Side-chain swaps in a minibinder against a Bacteroidota cytochrome C

A proline midway along a proline-rich loop marks this site on cytochrome C from Bacteroidota, offering its ring for nonpolar contact and its backbone for hydrogen bonding. All structures and binding outcomes described here are computed, and none has been measured.

Target: MKKRVLPFFAIAALAIACGQSSTPATETTAPAAEPATEAAAPAPEATATVEVPAEINDLLNKHTCLTCHSATEKIIGPPYQEVAAKNYTDEQIVELIHAPKPEHWPDYPPMAPLPNVPKEDAMKIAGWINSLK

Starting binder, 92 residues: MYRRMIRELREVLRKLRALYADDPDNMQLENSINKVEYYIELFAEALAAQGTQPSPKRDRMYEEFFILFSRGQNRIIRENARARARRRAAAQ

Computed backbone of the complex, before any changes:
């Protein structure tokens, strides 16, 4: 048996009447209709208002930073603009990439340590982050 | 809640490991595996602490995090599975 027995109901989802402001149209087709271009999938780069150099964007993707961060908006971790405002040095940011200190950001979930990021890559990322001050 | 999230992350981990075995130089997959392993342990610690160190704020934050993190990992899995399929088709 499947487990579809309940939700439905909670149609309450019917919150509907409300949010939607933008609700209805988007979800229905996303999956099936646009299989044409997979290239679109990798497009979740930094936001349009902050330019991310191509080299930096490649590093951020290679080390899976963009699954949790963006330059200007909160996703899971702090936006890089907020990190820049903490006035860390580049070296401090490298250390935090390798061994994060969650107590600096108590309103965010802990960032997983990334000790395998090469120092050279981490320094380039750190310099770019600090350029956002 | 944590037991379900851990079970789901273990399934994500299994899929990542299978892709990584077929693409062992892929840093994106290696990093994803390390992150998933870390969060499985983090959630296990939070589960163990619920009775002695309750924190509804942490639990809410971790559940919201899990939703977004899982979505990102599943996208990485889909993209890498497609890449593997293309490599296999090209090798035929």
């Amino acid at each position: 048996m499947k487990k579809r027995v309940l939700p439905f109901f909670a149609i309450a989802a019917l919150a509907i009447a409300c949010g939607q402001s933008s609700t209805p149209a988007t979800e229905t087709t996303a999956p099936a209709a646009e299989p044409a271009t997979e290239a679109a999938a990798p497009a979740p780069e930094a936001t349009a208002t902050v330019e991310v150099p191509a080299e930096i964007n490649d590093l951020l993707n290679k080390h899976t930073c963009l699954t949790c961060h963006s330059a200007t908006e909160k996703i899971i971790g702090p936006p890089y603009q907020e990190v820049a405002a903490k006035n860390y040095t580049d070296e401090q940011i490298v250390e935090l990439i390798h061994a994060p200190k969650p107590e600096h950001w108590p309103d965010y979930p802990p960032m997983a340590p990334l000790p395998n990021v090469p120092k050279e890559d981490a320094m380039k990322i750190a310099g770019w982050i600090n350029s956002l001050k | 809640m944590y037991r379900r999230m851990i079970r789901e992350l273990r399934e994500v981990l299994r899929k990542l490991r299978a892709l990584y075995a077929d693409d062992p130089d892929n840093m994106q997959l290696e990093n994803s595996i390390n992150k998933v392993e870390y969060y499985i342990e983090l959630f296990a610690e939070a589960l163990a602490a619920q009775g002695t160190q309750p924190s509804p704020k942490r639990d809410r934050m971790y559940e919201e995090f899990f939703i977004l993190f899982s979505r990102g990992q599943n996208r990485i899995i889909r993209e890498n599975a497609r890449a593997r399929a293309r490599r296999r088709a090209a090798a035929q």

That proline is P110. Binder helix 2 runs from target K62 and T64 to the P110–L114 stretch, while helix 3 meets target I76 and D107–P109. Each mutant is made from and compared with the parent, the best design so far, and its swaps carry forward only if it becomes the new parent.

Mutant 1. Q28K+R75S has an essentially neutral predicted effect. In helix 2, K28 keeps the contact with target T64 and adds a hydrogen bond to target N61. Binder N31 loses its bond to the target K62 backbone, perhaps offsetting that gain, and S75 gives up a marginal contact with target T67.

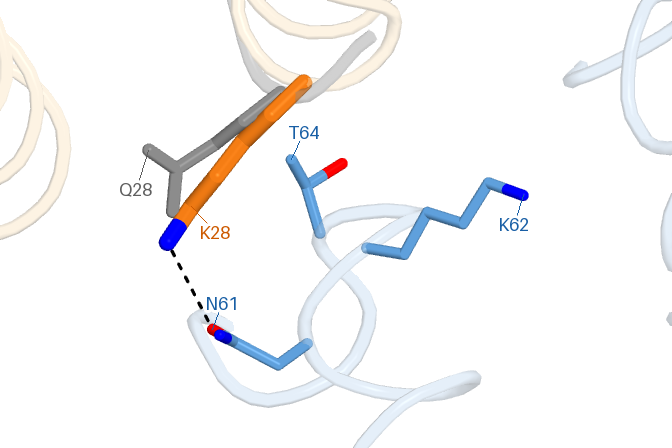
Q28K beside target N61, K62 and T64, with the old side chain gray, the new one orange and target residues blue. Only one of the repeated predictions is pictured each time, with dashes for its possible hydrogen bonds; some don't hold up in repeat predictions, and the text doesn't count them.

Mutant 2. Y38S+F65N+E79R is a poorer predicted binder, and it cannot be placed reliably on the target. Y38 had rested on target A112 and P113, and F65 on target I76 and P109, while E79 had no lasting contact. Trading aromatic rings for small polar groups plausibly removes needed nonpolar surface.

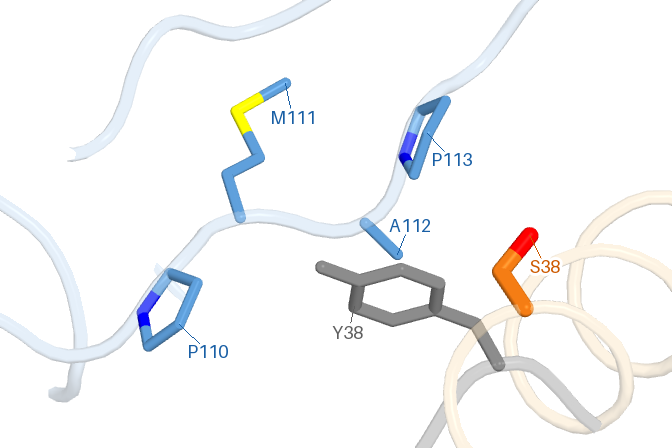
Y38S with target P110 through P113.

Mutant 3. K35R leaves predicted binding about unchanged. Arginine retains lysine's hydrogen bonding to target T64 and reaches the target H63 backbone, but leaves target A112. The two long cations appear interchangeable here.

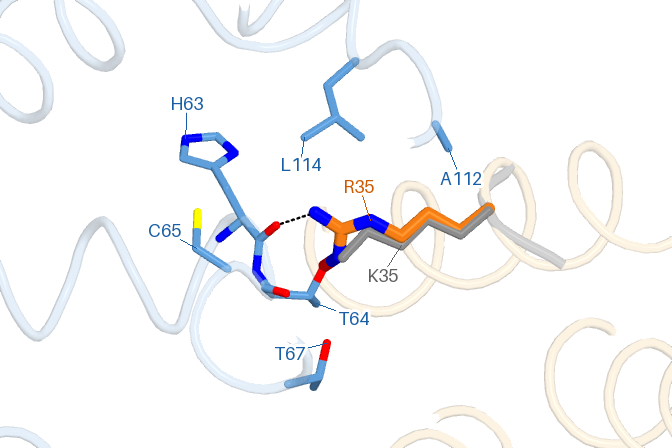
K35R near target H63, T64, A112 and L114.

Mutant 4. K35Q+Q73M is more likely to bind, by the model, and becomes the parent. Q35 loses the bond to the target T64 backbone but keeps its side-chain bond and the packing on target A112 and L114. Position 73, previously free, now grazes target T67. Binder M27, N31 and Y38 gain contacts with target N116, L114 and P110, respectively, suggesting a closer fit of helix 2, though neither swap can be credited alone.

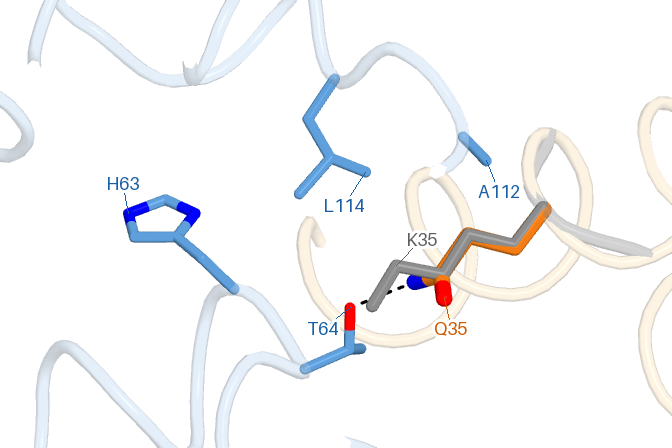
K35Q among target H63, T64, A112 and L114.

Mutant 5. Q28Y+F69R makes little predicted difference. Y28 lies against target N61 and T64, giving up backbone bonds to N61 and K62. In helix 3, R69 hydrogen-bonds to target T67, where phenylalanine had packed, and touches target C68. Helix 2 also loses contacts with target H63 and N116, so gains and losses may cancel.

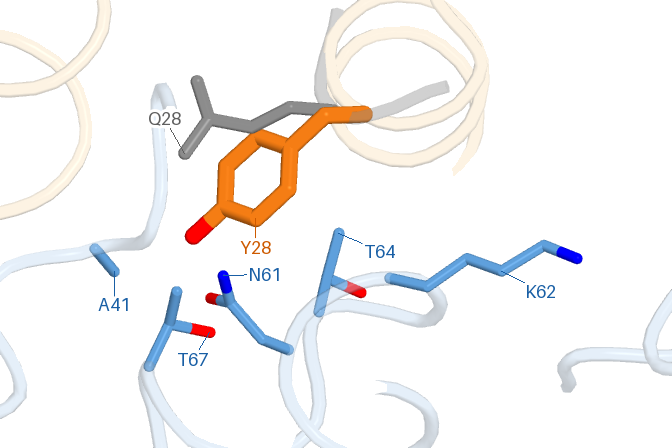
Q28Y with target N61, K62, T64 and T67.

Mutant 6. Y39L has a positive predicted effect and is carried forward. Tyrosine had bonded to the backbone of target P110 and A112, whereas leucine makes no persistent contact. The benefit may be indirect: binder N34 gains a bond to the target P113 backbone, and binder N31 moves its packing from target L114 to H63 and T64.

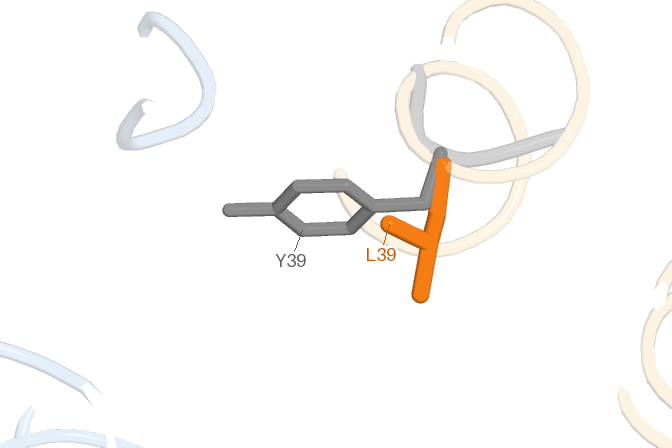
Y39L, with no target residue near enough to draw.

Mutant 7. N31D+I76Q is less likely to bind, by the model. D31 keeps the hydrogen bond to target H63 but loses both the bond to the target K62 backbone and the packing on H63 and T64. Aspartate lacks asparagine's amide donor, which may explain this. Binder position 76 only skims the target before and after.

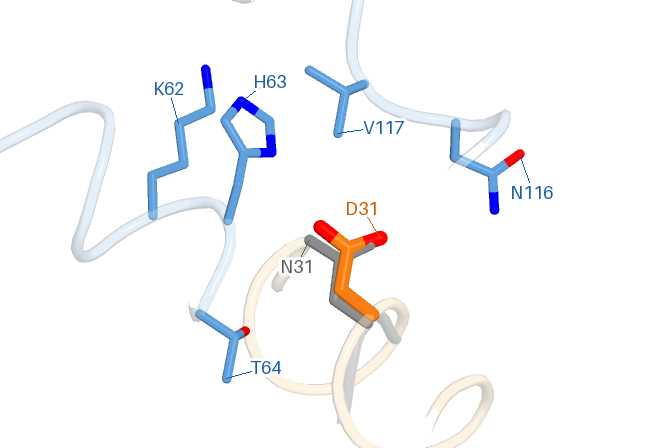
N31D near target K62, H63, T64 and N116.

Mutant 8. F65M gives a better predicted binder and the next parent. Methionine covers target I76 and P109 as phenylalanine did, while binder M27 and N31 regain target N116 and L114. A flexible nonpolar chain may fit this patch in a way that lets helix 2 settle.

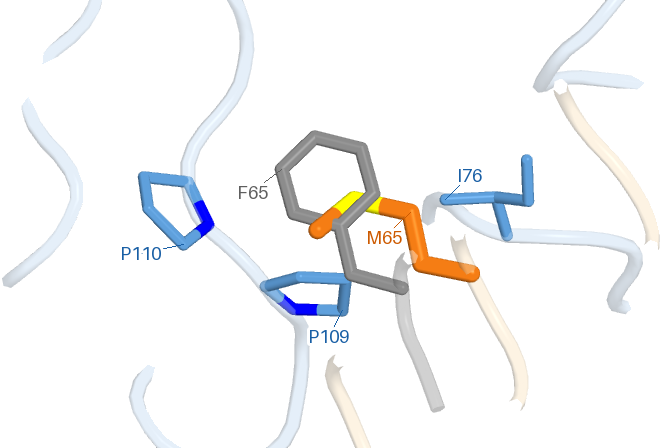
F65M against target I76, P109 and P110.

Mutant 9. For N31D+M61L+M65L, the predicted effect is strongly negative. D31 again loses the bond to the target K62 backbone. M61 had packed against target Y108 and P109, but the shorter, branched L61 only brushes D107 and P109. L65 keeps methionine's partners, so the contacts point toward positions 31 and 61 without separating them.

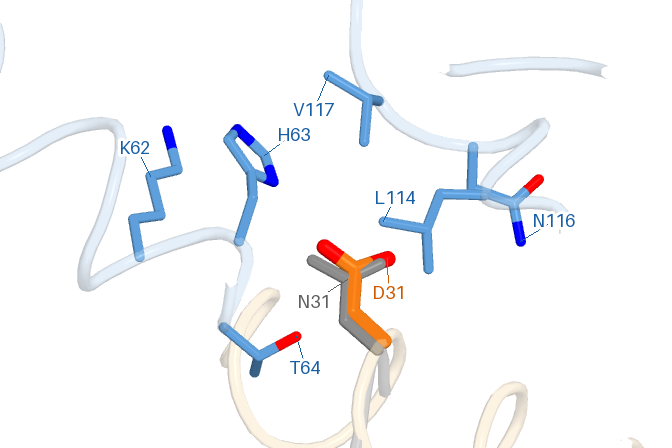
N31D with target K62, H63, T64 and L114.

Mutant 10. D22E is predicted to bind about as well as the parent. Neither acid engages the target from this helix 1 position.

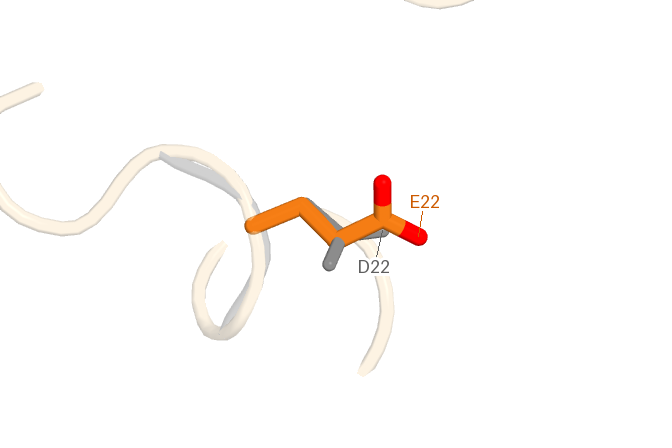
D22E, with no target residue within drawing range.

Mutant 11. M27H+Y38P is a far poorer predicted binder, with no dependable modelled complex. M27 had lain against target K62, H63 and N116, and Y38 along target P110 through P113. Proline removes the aromatic ring and probably distorts helix 2, although the histidine may also contribute.

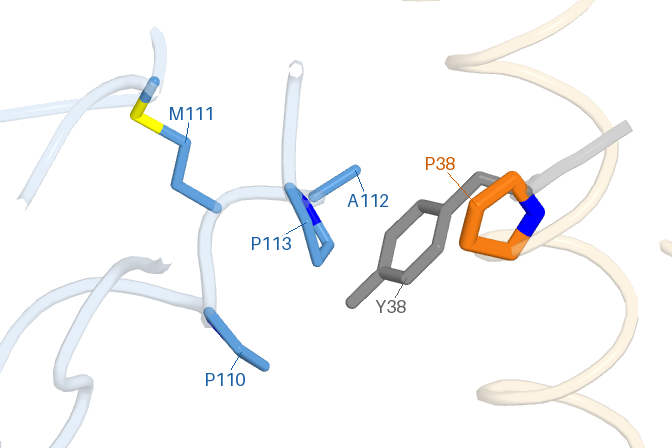
Y38P beside target P110 through P113.

Mutant 12. M27R+Y38F has a negative predicted effect. F38 keeps all of tyrosine's loop partners, but R27 retains only target K62, and binder E30 loses its bond to target N116. The charged replacement for methionine is the likelier cause, though it is not tested alone.

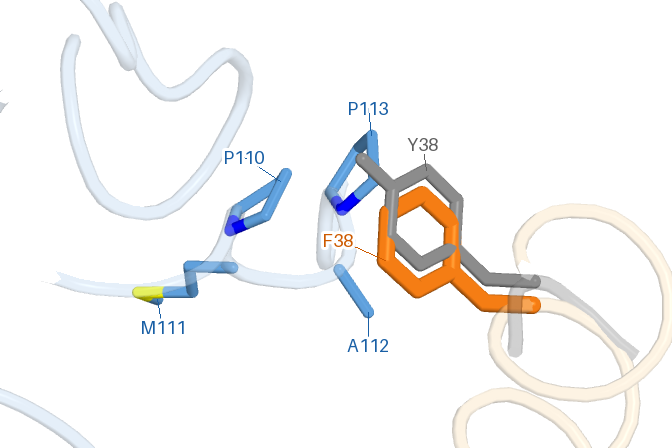
Y38F alongside target P110 through P113.

Mutant 13. F69S is much less likely to bind, by the model. Phenylalanine had covered target T67, whereas serine merely grazes target I76. Binder N31 and Q35 also lose packing on the target loop, suggesting that bulk here steadies the wider interface. The tolerated arginine in mutant 5 fits that reading.

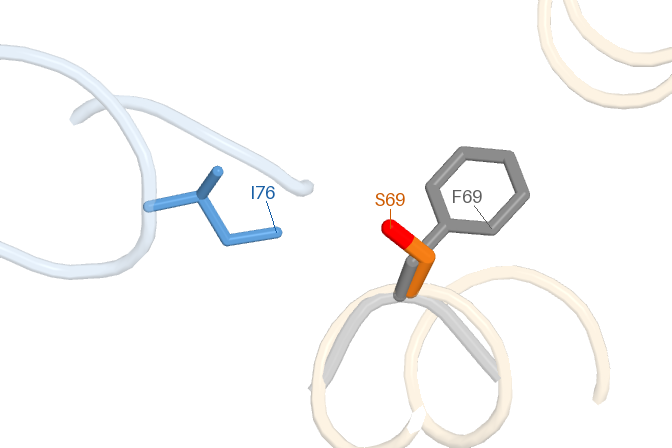
F69S with target I76.

Mutant 14. Q28R yields a poorer predicted binder. Arginine keeps the main-chain bond to target K62 and adds one to T64, but loses the bond to the N61 backbone. Binder M27, N31 and Q35 lose contacts too. Since lysine and tyrosine were tolerated in earlier combinations, neither charge nor size alone is an evident explanation.

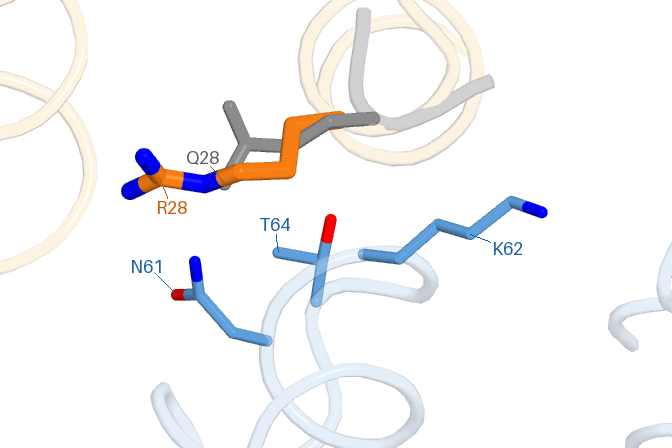
Q28R near target N61, K62 and T64.

Mutant 15. With S32A+N34L the predicted effect is positive, and both swaps are kept. A32, like serine, scarcely reaches target T64. L34 trades the bond to the target P113 backbone for light contact with L114, P115 and N116. The binder shifts, and its Q28 gains bonds to target N61 and T64. Both new residues favor helices, which may help, but the contacts give no clear cause.

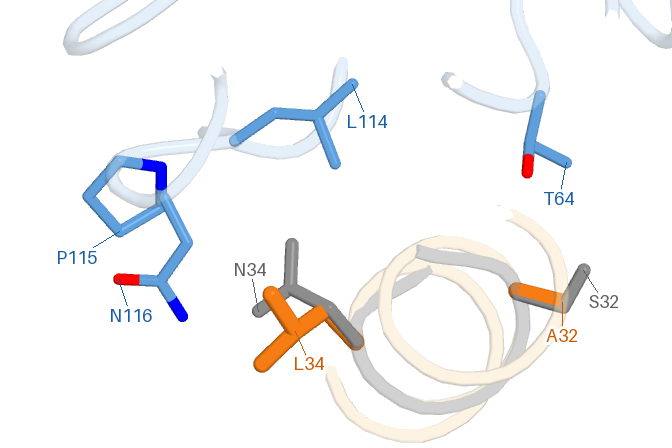
S32A+N34L with target T64, L114, P115 and N116.

Mutant 16. K15A has no appreciable predicted effect. The binder repositions, but this helix 1 site forms no stable contact with either side chain.

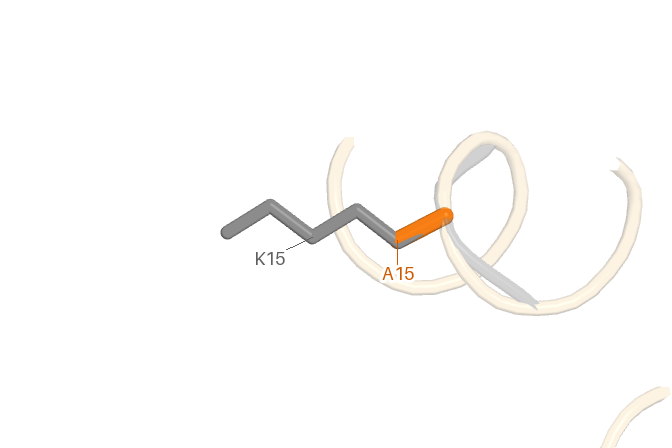
K15A, with no target residue close enough to show.

Mutant 17. Q35N+M61S+R71Y is, by the model, less likely to bind. N35 loses glutamine's bond to the target T64 backbone, and S61 keeps only a trace of methionine's contact with target P109 while losing Y108. Position 71 stays out of the interface. The binder shifts, and the shortened side chains plausibly lack the necessary reach.

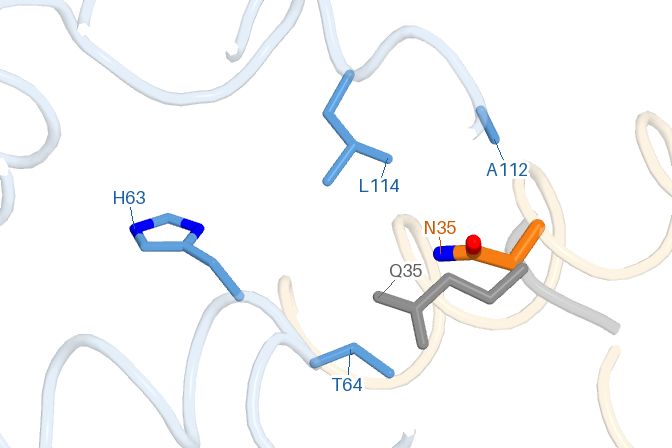
Q35N among target H63, T64, A112 and L114.

Mutant 18. L39Y+E41G+I76L is a better predicted binder and replaces the parent. The restored Y39 bonds to the target P110 backbone, G41 has no regular partner, and binder L76 lightly touches target T64. As the binder shifts, its M61 gains target D107. Removing this tyrosine was favorable in mutant 6, so its value may depend on context, or the other swaps may supply the gain.

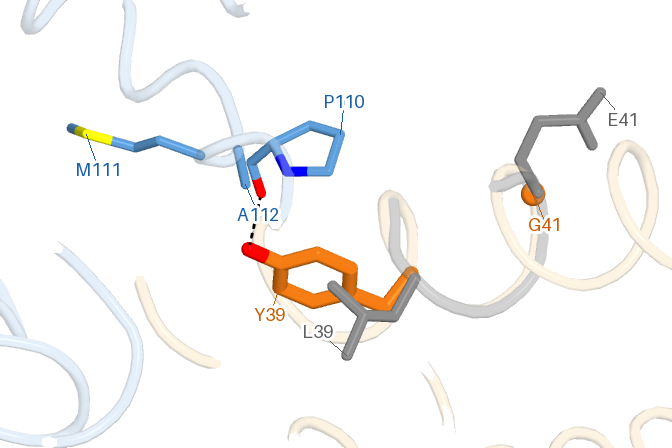
L39Y+E41G beside target P110, M111 and A112.

Mutant 19. R60D is about neutral for predicted binding, and the parent stands. This helix 3 position holds no sustained target contact with either charge.

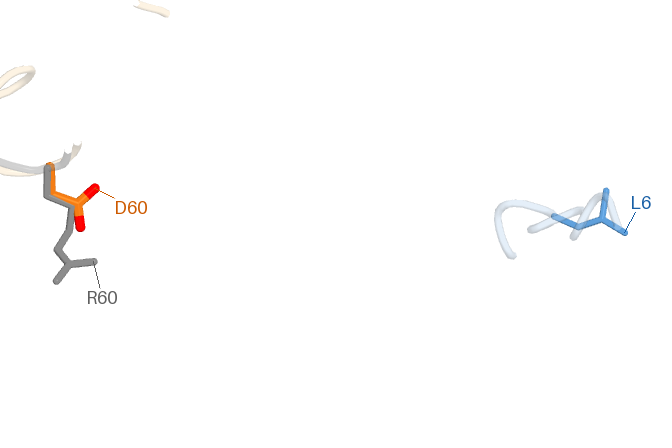
R60D with target L6.

The best design is mutant 18, a far better predicted binder than the start, with a confidently modelled interface. Its net swaps are S32A+N34L+K35Q+E41G+F65M+Q73M+I76L.

Final binder: MYRRMIRELREVLRKLRALYADDPDNMQLENAILQVEYYIGLFAEALAAQGTQPSPKRDRMYEEMFILFSRGMNRLIRENARARARRRAAAQ

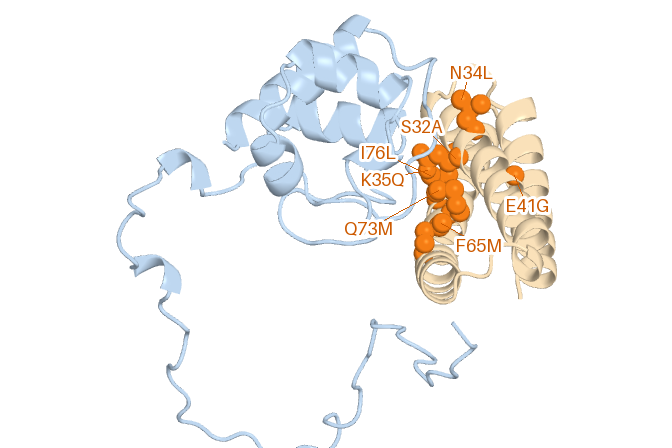
The final complex, with the target pale blue, the binder pale orange and side chains that differ from the start as orange spheres.

The predictions favor a binder that hydrogen-bonds to target N61–T64 and covers the proline-rich loop with nonpolar surface. On helix 2, neutral amides at Q28, N31 and Q35 supply the bonds, M27 spans target K62, H63 and N116, and an aromatic ring at 38 lies along target P110–P113. Position 39 can hold tyrosine or leucine, depending on context. On helix 3, methionines at 61 and 65 flank target P109, and a large side chain at 69 reaches target T67. Binder L42, Y62, L68 and the K57 salt bridge to target D107 are present at both start and finish, but remain untested.

The predictions disfavor serine at 69 and arginine at 28, each tested alone. Combined swaps also argue, less directly, against aspartate at 31, histidine or arginine at 27, serine or proline at 38, shorter side chains at 35 and 61, and asparagine at 65. Swaps outside the interface at 15, 22 and 60 change little.